Designing a nanobody against bacterial lactoylglutathione lyase

This site on bacterial lactoylglutathione lyase poses a mixed chemical problem. Its helices and an adjoining loop set nonpolar side chains among acidic and basic ones, so a binder must cover greasy surface without leaving charged groups stranded away from water.

Target sequence: MIHHVSVGTNDVDRARAFYDPLMALLGYRNVRDYPHSLDYGVTDVVFCVETPVNGERASAGNGVHICFEAADRETVREFYRLALKLGGTDEGAPGTRPNYDAHYYGAFVRDPDGNKIEAVTFVAK

Starting nanobody: DVQLVESGGGLVQPGGSLRLSCAASESISKFKIMAWYRQGPGEQRELVAVILKDGSAFYADSVKGRFTISRDNAKNMVYLLMSNLRPEDTAVYYCNRIGYTPWGQGTQVTVSS

The two are predicted to dock like this:
């Protein structure tokens, strides 16, 4: 199992304004209070957002995305709508995608740094 | 730097109500996001509610249907109306403009019989 994933940001305060509400919607919180990173989880850190250690500009990897589990379809819809209001960009509206899985319901956005993220549920309704 | 001062906490019985207030030292009308957080005993601070500039509000699952966040730009105030309070709502409550690292002193809410 993957222990945690990290993505880069060029502005931690802007990223906090985007991720704190979205992570809370998904049931996560920032579990460490570091000034240069966001570290989300329930008990242990599972998702981080931080400035690159080499001091160069953060970039999103082409073809990379991070998928979060959501409790139900309404949470997927709330994730998408809230992310767009918080400065994210549309990469795929909430919906089924039968080519993926019969029970799939998910949505895609990019964060303000260009990182692609997804919320998904496989719970019917 | 904006200063945010929380007030309105106190001791309340389960099922009771409180309204928390957050006074800002400067105009909040330009702020895209204002939030309430809380920190229970031995816990990390967690987001409770968010209100956007357009008045849209979002809530942590644990408080949906019981708490209402609002803002009054003319008075430079943000409010959290808490109803049907439970012992697990016991915490220090903080108002914050998301993206700030400085926290105020907060206001204590204690829900106990």
């Amino acid at each position: 199992m993957i222990h945690h994933v990290s993505v880069g940001t060029n502005d931690v305060d802007r990223a906090r304004a985007f991720y704190d509400p979205l992570m809370a919607l998904l049931g996560y919180r920032n579990v460490r209070d570091y000034p240069h990173s966001l570290d989300y989880g329930v008990t242990d850190v599972v998702f981080c957002v931080e400035t690159p250690v080499n001091g160069e500009r953060a970039s999103a990897g082409n073809g990379v995305h991070i998928c979060f589990e959501a409790a139900d379809r309404e949470t997927v819809r709330e994730f998408y709508r809230l992310a767009l209001k918080l400065g994210g960009t549309d990469e795929g509206a909430p919906g089924t995608r039968p080519n993926y899985d019969a029970h799939y319901y998910g949505a895609f956005v990019r964060d303000p740094d260009g990182n692609k993220i997804e919320a998904v549920t496989f719970v019917a309704k | 730097d904006v200063q945010l001062v929380e007030s309105g906490g106190g001791l309340v019985q389960p099922g009771g109500s409180l309204r928390l207030s957050c006074a800002a030292s400067e105009s909040i009308s330009k702020f895209k996001i204002m939030a309430w957080y809380r920190q229970g005993p031995g816990e990390q601070r967690e987001l409770v509610a968010v209100i956007l500039k357009d008045g849209s509000a979002f809530y942590a699952d644990s408080v949906k249907g019981r708490f209402t966040i609002s803002r009054d730009n003319a008075k430079n105030m943000v409010y959290l109306l808490m109803s049907n309070l439970r012992p697990e709502d016991t915490a220090v409550y903080y108002c914050n403009r998301i993206g700030y690292t400085p926290w105020g002193q907060g206001t204590q809410v204690t829900v106990s019989s």

All structures and binding effects here are computed estimates that experiments would have to confirm. Residues are numbered sequentially along each chain, not by an antibody scheme. Every change is in the binder, and each mutant is compared with the working design, the best so far.

1. Does Phe58Trp leave the target bound more firmly than the starting design does? Result: No, far less firmly, by prediction. Phe58, in the binder's CDR2 loop, rests against the target's Leu82. With tryptophan the complex cannot be modelled reliably; the double ring may be too bulky here.

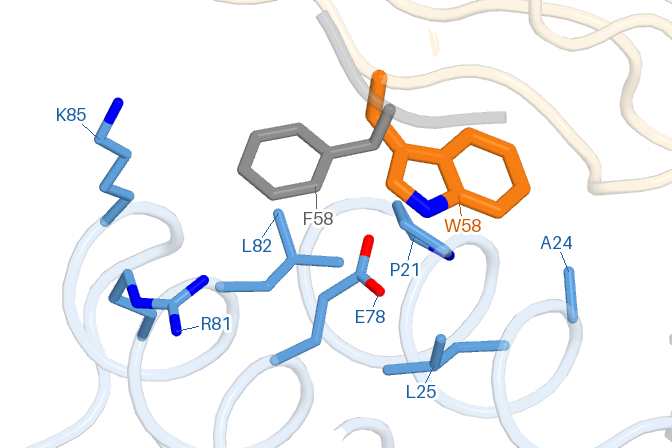
Phe58Trp near target Glu78, Leu82 and Lys85, with the old side chain gray, the new one orange and target residues blue. In every panel, a dashed line is a polar contact in that particular model; the text counts only contacts that most of the models share.

2. Does Leu52Lys reduce affinity for the target? Result: Yes, predicted affinity falls sharply. Leu52, also in CDR2, lies against the target's Lys85, whose long stem is nonpolar. The mutant has no dependable placement, plausibly because it brings two positive charges together.

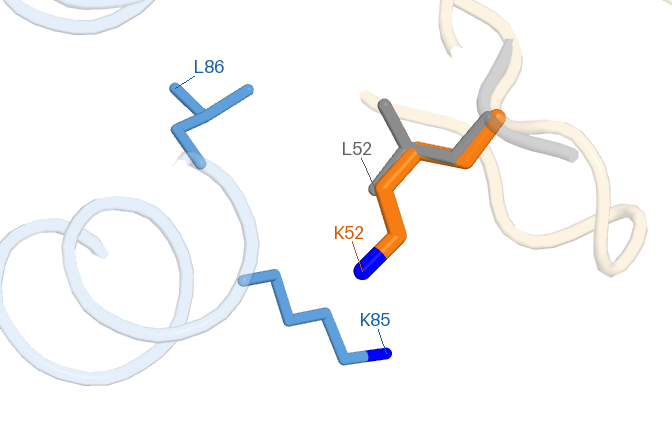
Leu52Lys, overlaid on the earlier pose, with target Lys85 and Leu86.

3. Is binding worse or better with Ser56Asn? Result: Worse, as computed. Ser56 in CDR2 hydrogen-bonds to the target's Lys85. Asparagine can also accept hydrogen bonds, but this mutant's pose is uncertain, so contacts cannot explain the loss.

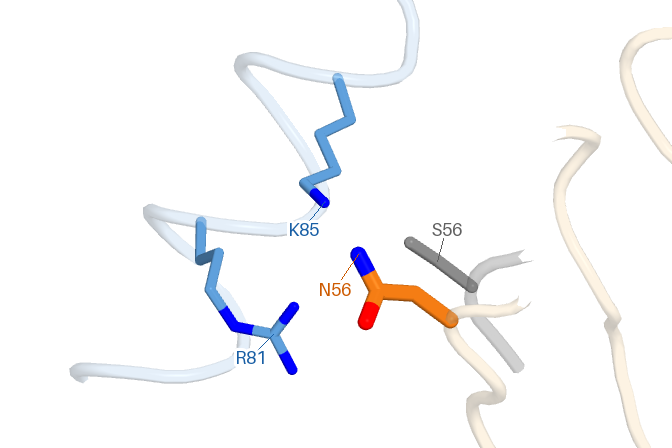
Ser56Asn beside target Arg81 and Lys85.

4. What does Ser56Lys + Ile98Leu do to binding? Result: It greatly weakens predicted binding. In the working design, Ser56 bonds to the target's Lys85, and Ile98 in CDR3 sits against the target's Arg16, Ala17 and Pro21. No trustworthy pose emerges for the pair. Repulsion at position 56 is plausible, but either change could be responsible.

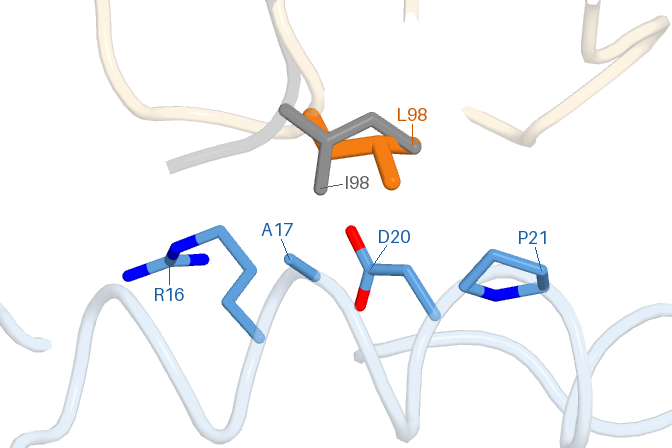
Ile98Leu, overlaid on the earlier pose, with target Arg16, Ala17 and Pro21.

5. Would Ile98Tyr hurt the binder's grip? Result: Yes, the expected grip is much weaker. Isoleucine fits against the helix carrying the target's Ala17 and Pro21, while the tyrosine mutant cannot be placed with confidence. A long aromatic side chain may need more room than this spot offers.

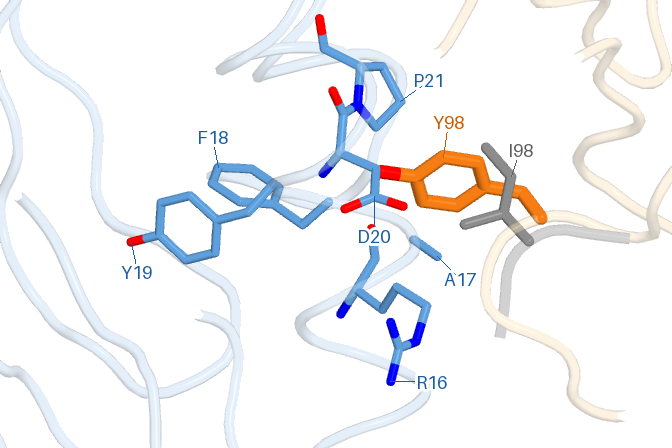
Ile98Tyr, overlaid on the earlier pose, with target Arg16, Ala17, Asp20 and Pro21.

6. Does Ile98Leu alone hold the target more firmly than the working design does? Result: No, less firmly in the prediction. Moving the side chain's branch point may disturb the fit against the target's Ala17 and Pro21 in this design, though the new pose is unreliable. The loss is smaller than in mutant 4, suggesting that Lys56 does additional harm there.

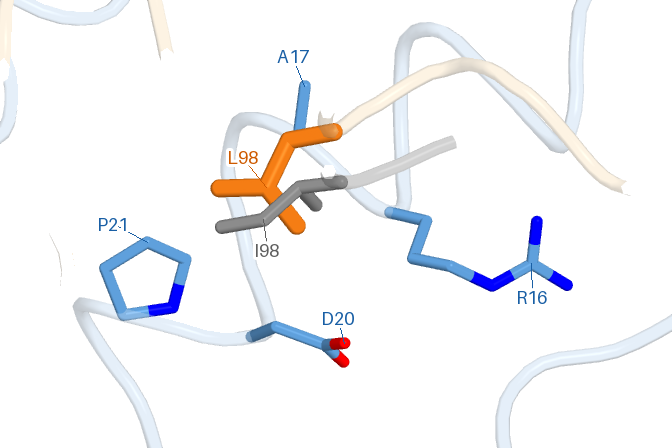
Ile98Leu near target Arg16, Ala17 and Pro21.

7. Does Leu52Arg lower affinity? Result: Yes, computed affinity drops steeply. Leucine's contact with the target's Lys85 gives way to an unresolved pose. Arginine and lysine fare alike, which points to their shared positive charge.

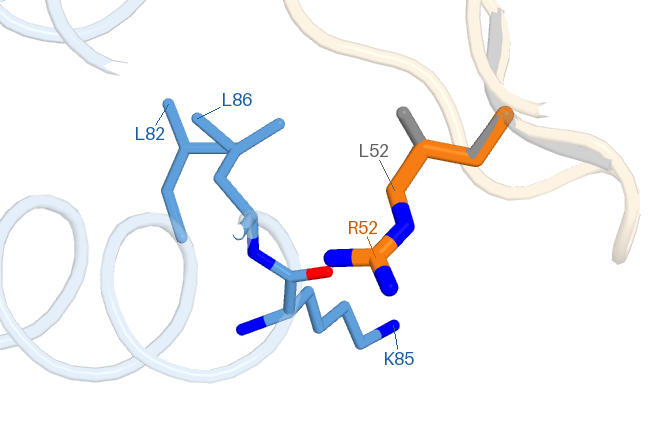
Leu52Arg, overlaid on the earlier pose, with target Leu82, Lys85 and Leu86.

8. Is binding worse or better with Phe58Tyr + Thr101Gly? Result: Better, by prediction, and both changes enter the working design. Tyr58 keeps the contact with the target's Leu82 and also reaches Glu78; a hydroxyl-tipped ring may suit this border between nonpolar and charged surface. Position 101, in CDR3, has no lasting target contact before or after. The binder's framework Asp61 gains a backbone-to-backbone hydrogen bond with the target's Ala24. Neither change is tested alone, so the credit belongs to the pair.

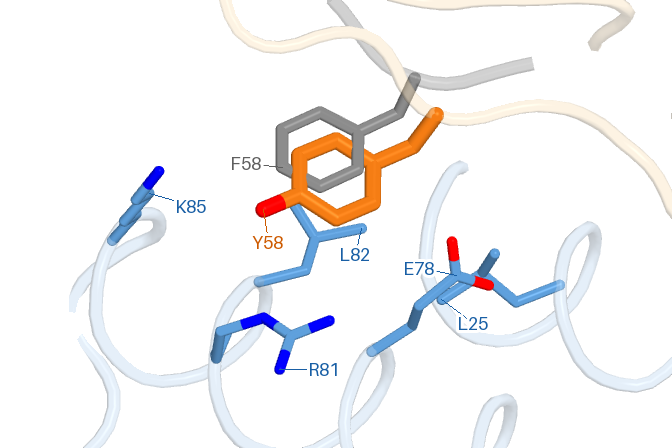
Phe58Tyr with target Glu78, Arg81 and Leu82.

9. What does Ser56Glu do to binding? Result: It strengthens modelled binding and is carried forward. The hydrogen bond to the target's Lys85 becomes a salt bridge. Glutamate probably supplies both the charge and the reach to pair with this lysine, whereas asparagine is neutral and shorter.

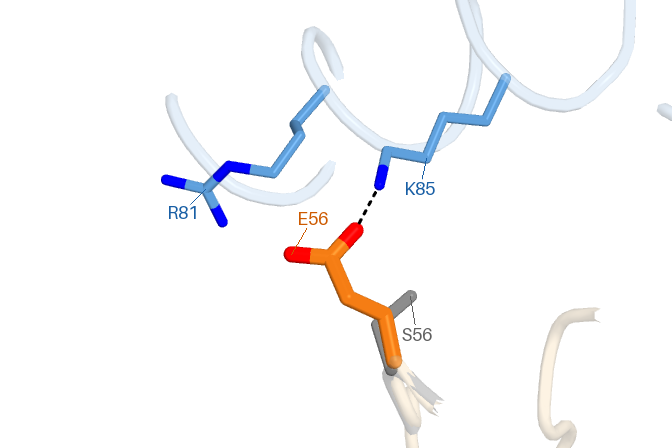
Ser56Glu beside target Arg81 and Lys85.

10. Would Leu52Phe hurt the grip on the target? Result: No, it is predicted to improve it, and Phe52 joins the working design. Leucine by now touches the target's Leu82 and Lys85; phenylalanine keeps both and extends to Leu86. The ring likely covers more of this nonpolar patch without adding charge.

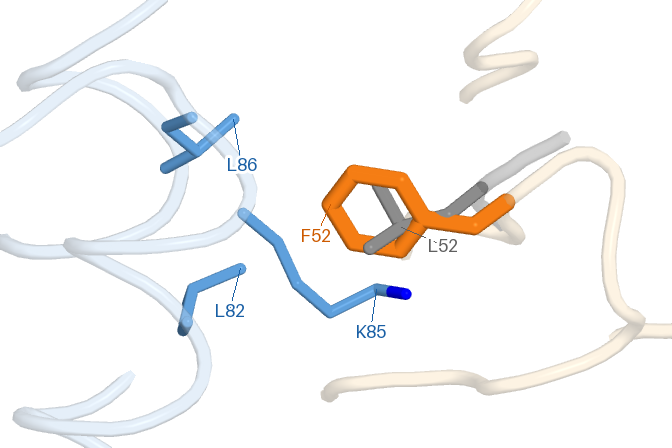
Leu52Phe with target Leu82, Lys85 and Leu86.

11. Does Asp54Pro leave the target more firmly bound? Result: No, the computed hold is far looser. Asp54 in CDR2 forms a salt bridge with the target's Lys85, and the proline mutant yields no credible pose. Proline removes the charge and constrains the backbone, and either effect could matter.

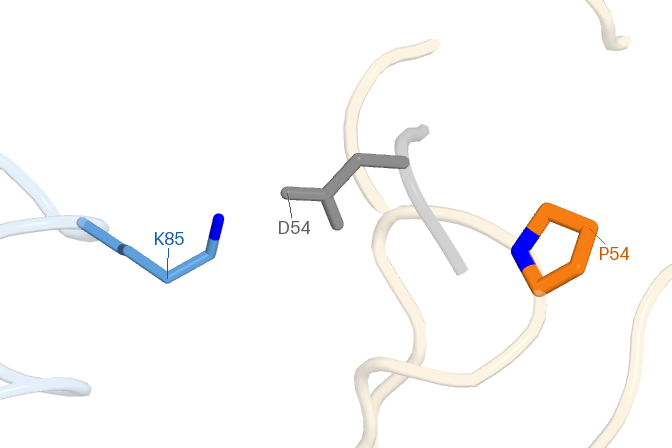
Asp54Pro, overlaid on the earlier pose, with target Lys85.

12. Does Ile98Leu reduce affinity in the current working design? Result: No, predicted affinity stays about the same, and Ile98 is retained. Both isomers touch the target's Ala17 and Pro21. The same change is harmful in mutant 6, so the intervening changes may have made the interface more tolerant.

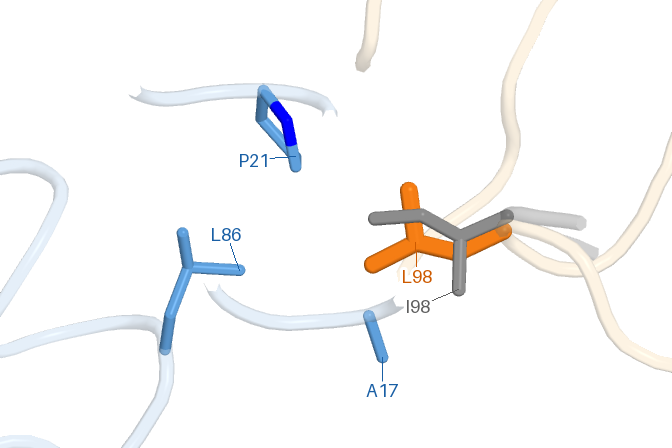
Ile98Leu with target Ala17 and Pro21.

13. Is binding worse or better with Ile98Val + Tyr100Trp? Result: Worse, according to the model. Valine still meets the target's Ala17 and Pro21. Nearby in CDR3, Tyr100 lies against the target's Asp13, whereas tryptophan gives up that contact and only grazes Ala17. Either the lost contact or valine's smaller surface could account for the decline.

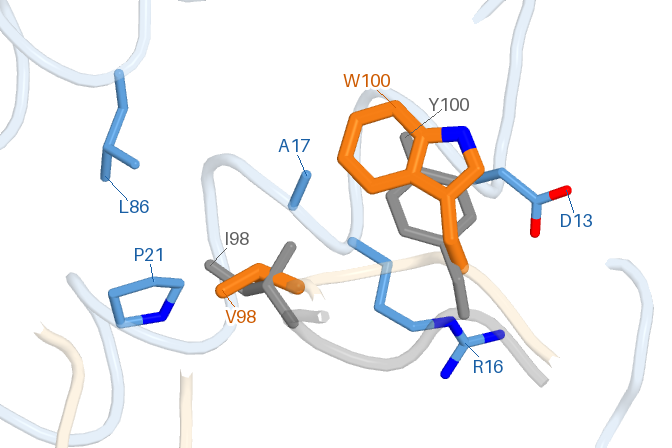
Ile98Val + Tyr100Trp with target Asp13, Ala17 and Pro21.

14. What does Ile33Met + Glu56Asp do to binding? Result: It weakens predicted binding severely. Ile33 in CDR1 only brushes the target's Leu86, and methionine makes fuller contact. Asp56 keeps the salt bridges that Glu56 now makes with the target's Arg81 and Lys85. However, the binder shifts: its Tyr58 gains a hydrogen bond to the target's Leu25 backbone but leaves Glu78, while its Glu46 and Val50 lose contact with the target's Arg29 and Pro21, respectively. Either change might drive the shift, so intact local contacts can conceal a cost elsewhere.

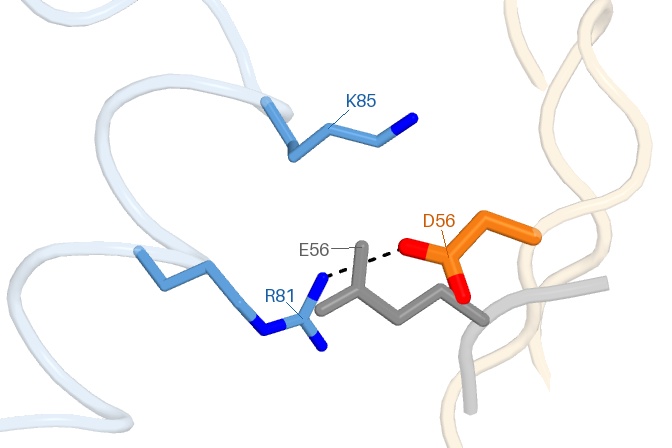
Glu56Asp beside target Arg81 and Lys85.

15. Would Tyr58Ser hurt the binder's grip? Result: Yes, the modelled grip weakens greatly. Serine still touches the target's Leu82 but no longer reaches Glu78. A hydroxyl without the ring apparently covers too little surface.

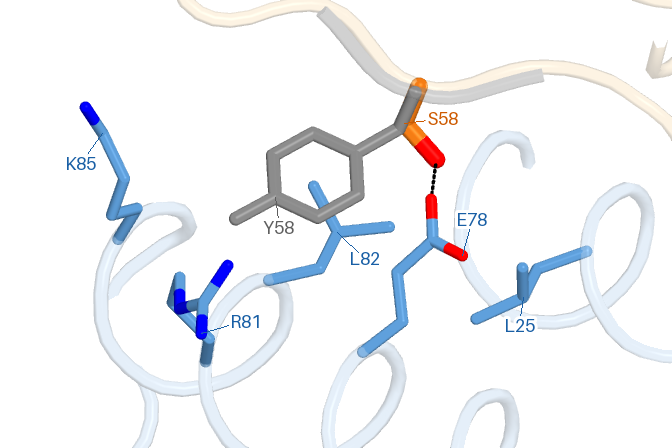
Tyr58Ser with target Glu78, Arg81 and Leu82.

16. Does Tyr58Asn hold the target more firmly than the working design does? Result: No, much less firmly, as computed. The ring spanning the target's Glu78 and Leu82 is gone, and the pose becomes doubtful. Taken with the serine and tryptophan mutants, this suggests that position 58 needs a single aromatic ring.

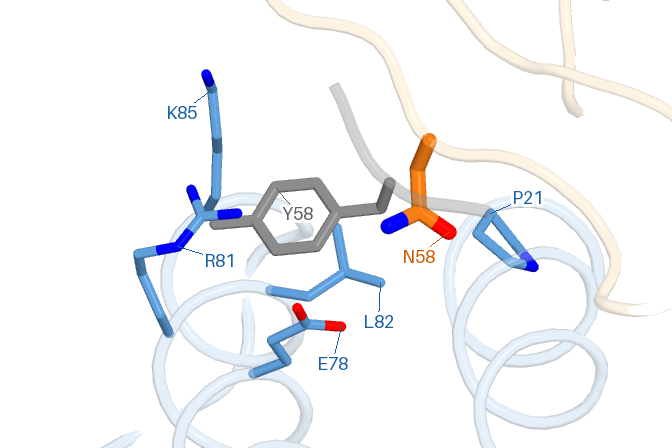
Tyr58Asn with target Glu78, Arg81 and Leu82.

17. Does Phe52Met + Tyr100Phe reduce affinity? Result: Yes, expected affinity is far lower. Methionine keeps the target's Lys85 and Leu86 but loses Leu82, and Phe100, lacking tyrosine's hydroxyl, no longer holds contact with the target's Asp13. Both losses may contribute, and this mutant cannot separate them.

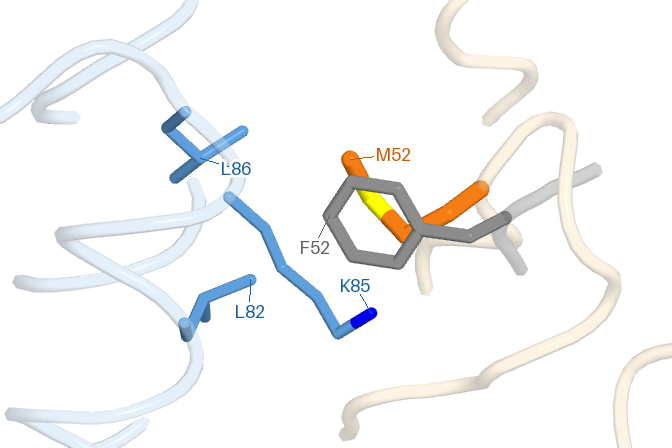
Phe52Met with target Leu82, Lys85 and Leu86.

18. Is binding worse or better with Phe52Lys? Result: Far worse, by prediction. The ring over the target's Leu82, Lys85 and Leu86 is replaced by a charged chain, and no reliable complex is found. Even with Glu56 nearby, positive charge seems unwelcome here.

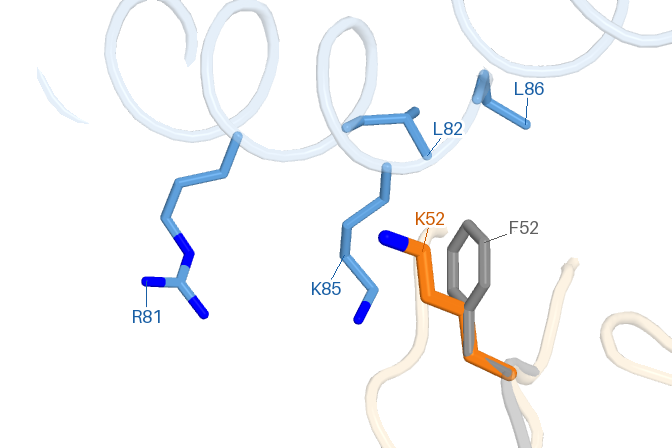
Phe52Lys, overlaid on the earlier pose, with target Leu82, Lys85 and Leu86.

19. What does Phe52Leu + Gly99Ser do to binding? Result: Nothing notable; predicted binding holds steady, and the working design stays as it is. Leucine keeps the target's Leu82 and Lys85 but gives up Leu86. In CDR3, Gly99 only skims the target's Arg16, whereas serine also lightly touches Asp13 and Ala17, and the binder's Ile98 regains contact with Arg16. Since phenylalanine outperforms leucine in mutant 10, serine may be offsetting a loss, but it is not tested alone.

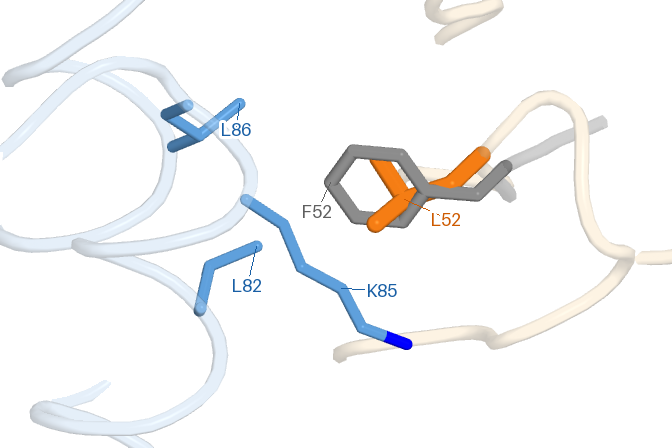
Phe52Leu with target Leu82, Lys85 and Leu86.

The best design overall is mutant 10, carrying Leu52Phe + Ser56Glu + Phe58Tyr + Thr101Gly. It is predicted to bind far better than the starting nanobody, and its interface is modelled with confidence.

Final nanobody: DVQLVESGGGLVQPGGSLRLSCAASESISKFKIMAWYRQGPGEQRELVAVIFKDGEAYYADSVKGRFTISRDNAKNMVYLLMSNLRPEDTAVYYCNRIGYGPWGQGTQVTVSS

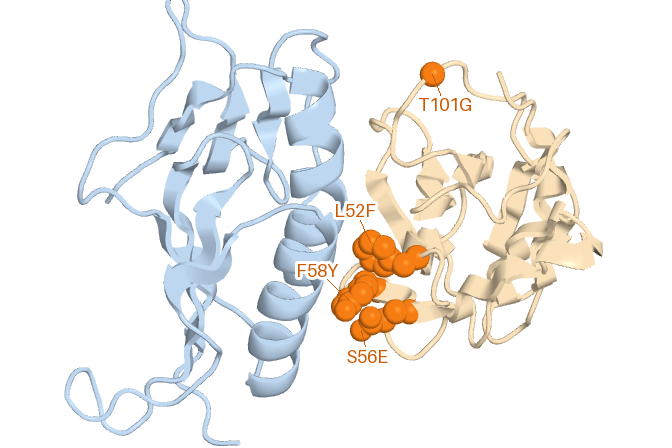
The whole final complex, with the target pale blue, the binder pale orange and side chains that differ from the start as orange spheres.

The predictions favor a CDR2 that matches both the charged and nonpolar parts of the target helix running from Glu78 to Leu86. Binder position 52 does best with phenylalanine over the target's Leu82, Lys85 and Leu86, with leucine a workable alternative. Position 58 favors a single aromatic ring, tyrosine in the best design, across the target's Glu78 and Leu82. The binder's acidic Asp54 and Glu56 pair with the target's Lys85, and Glu56 also with Arg81. In CDR3, the predictions favor isoleucine at 98 against the target's Ala17 and Pro21, with leucine tolerated in the improved design, and, less certainly, tyrosine at 100 beside Asp13.

The binder's framework supplies further modelled contacts whose side chains are never varied. Its Tyr37 hydrogen-bonds to the target's Asp20, its Leu47 covers Pro21 and Ala24, and its Glu43 and Lys64 form salt bridges with Arg29 and Glu78, respectively.

The predictions disfavor positive charge at binder position 52 and probably 56, proline at 54, tryptophan or small polar residues at 58, and tyrosine at 98.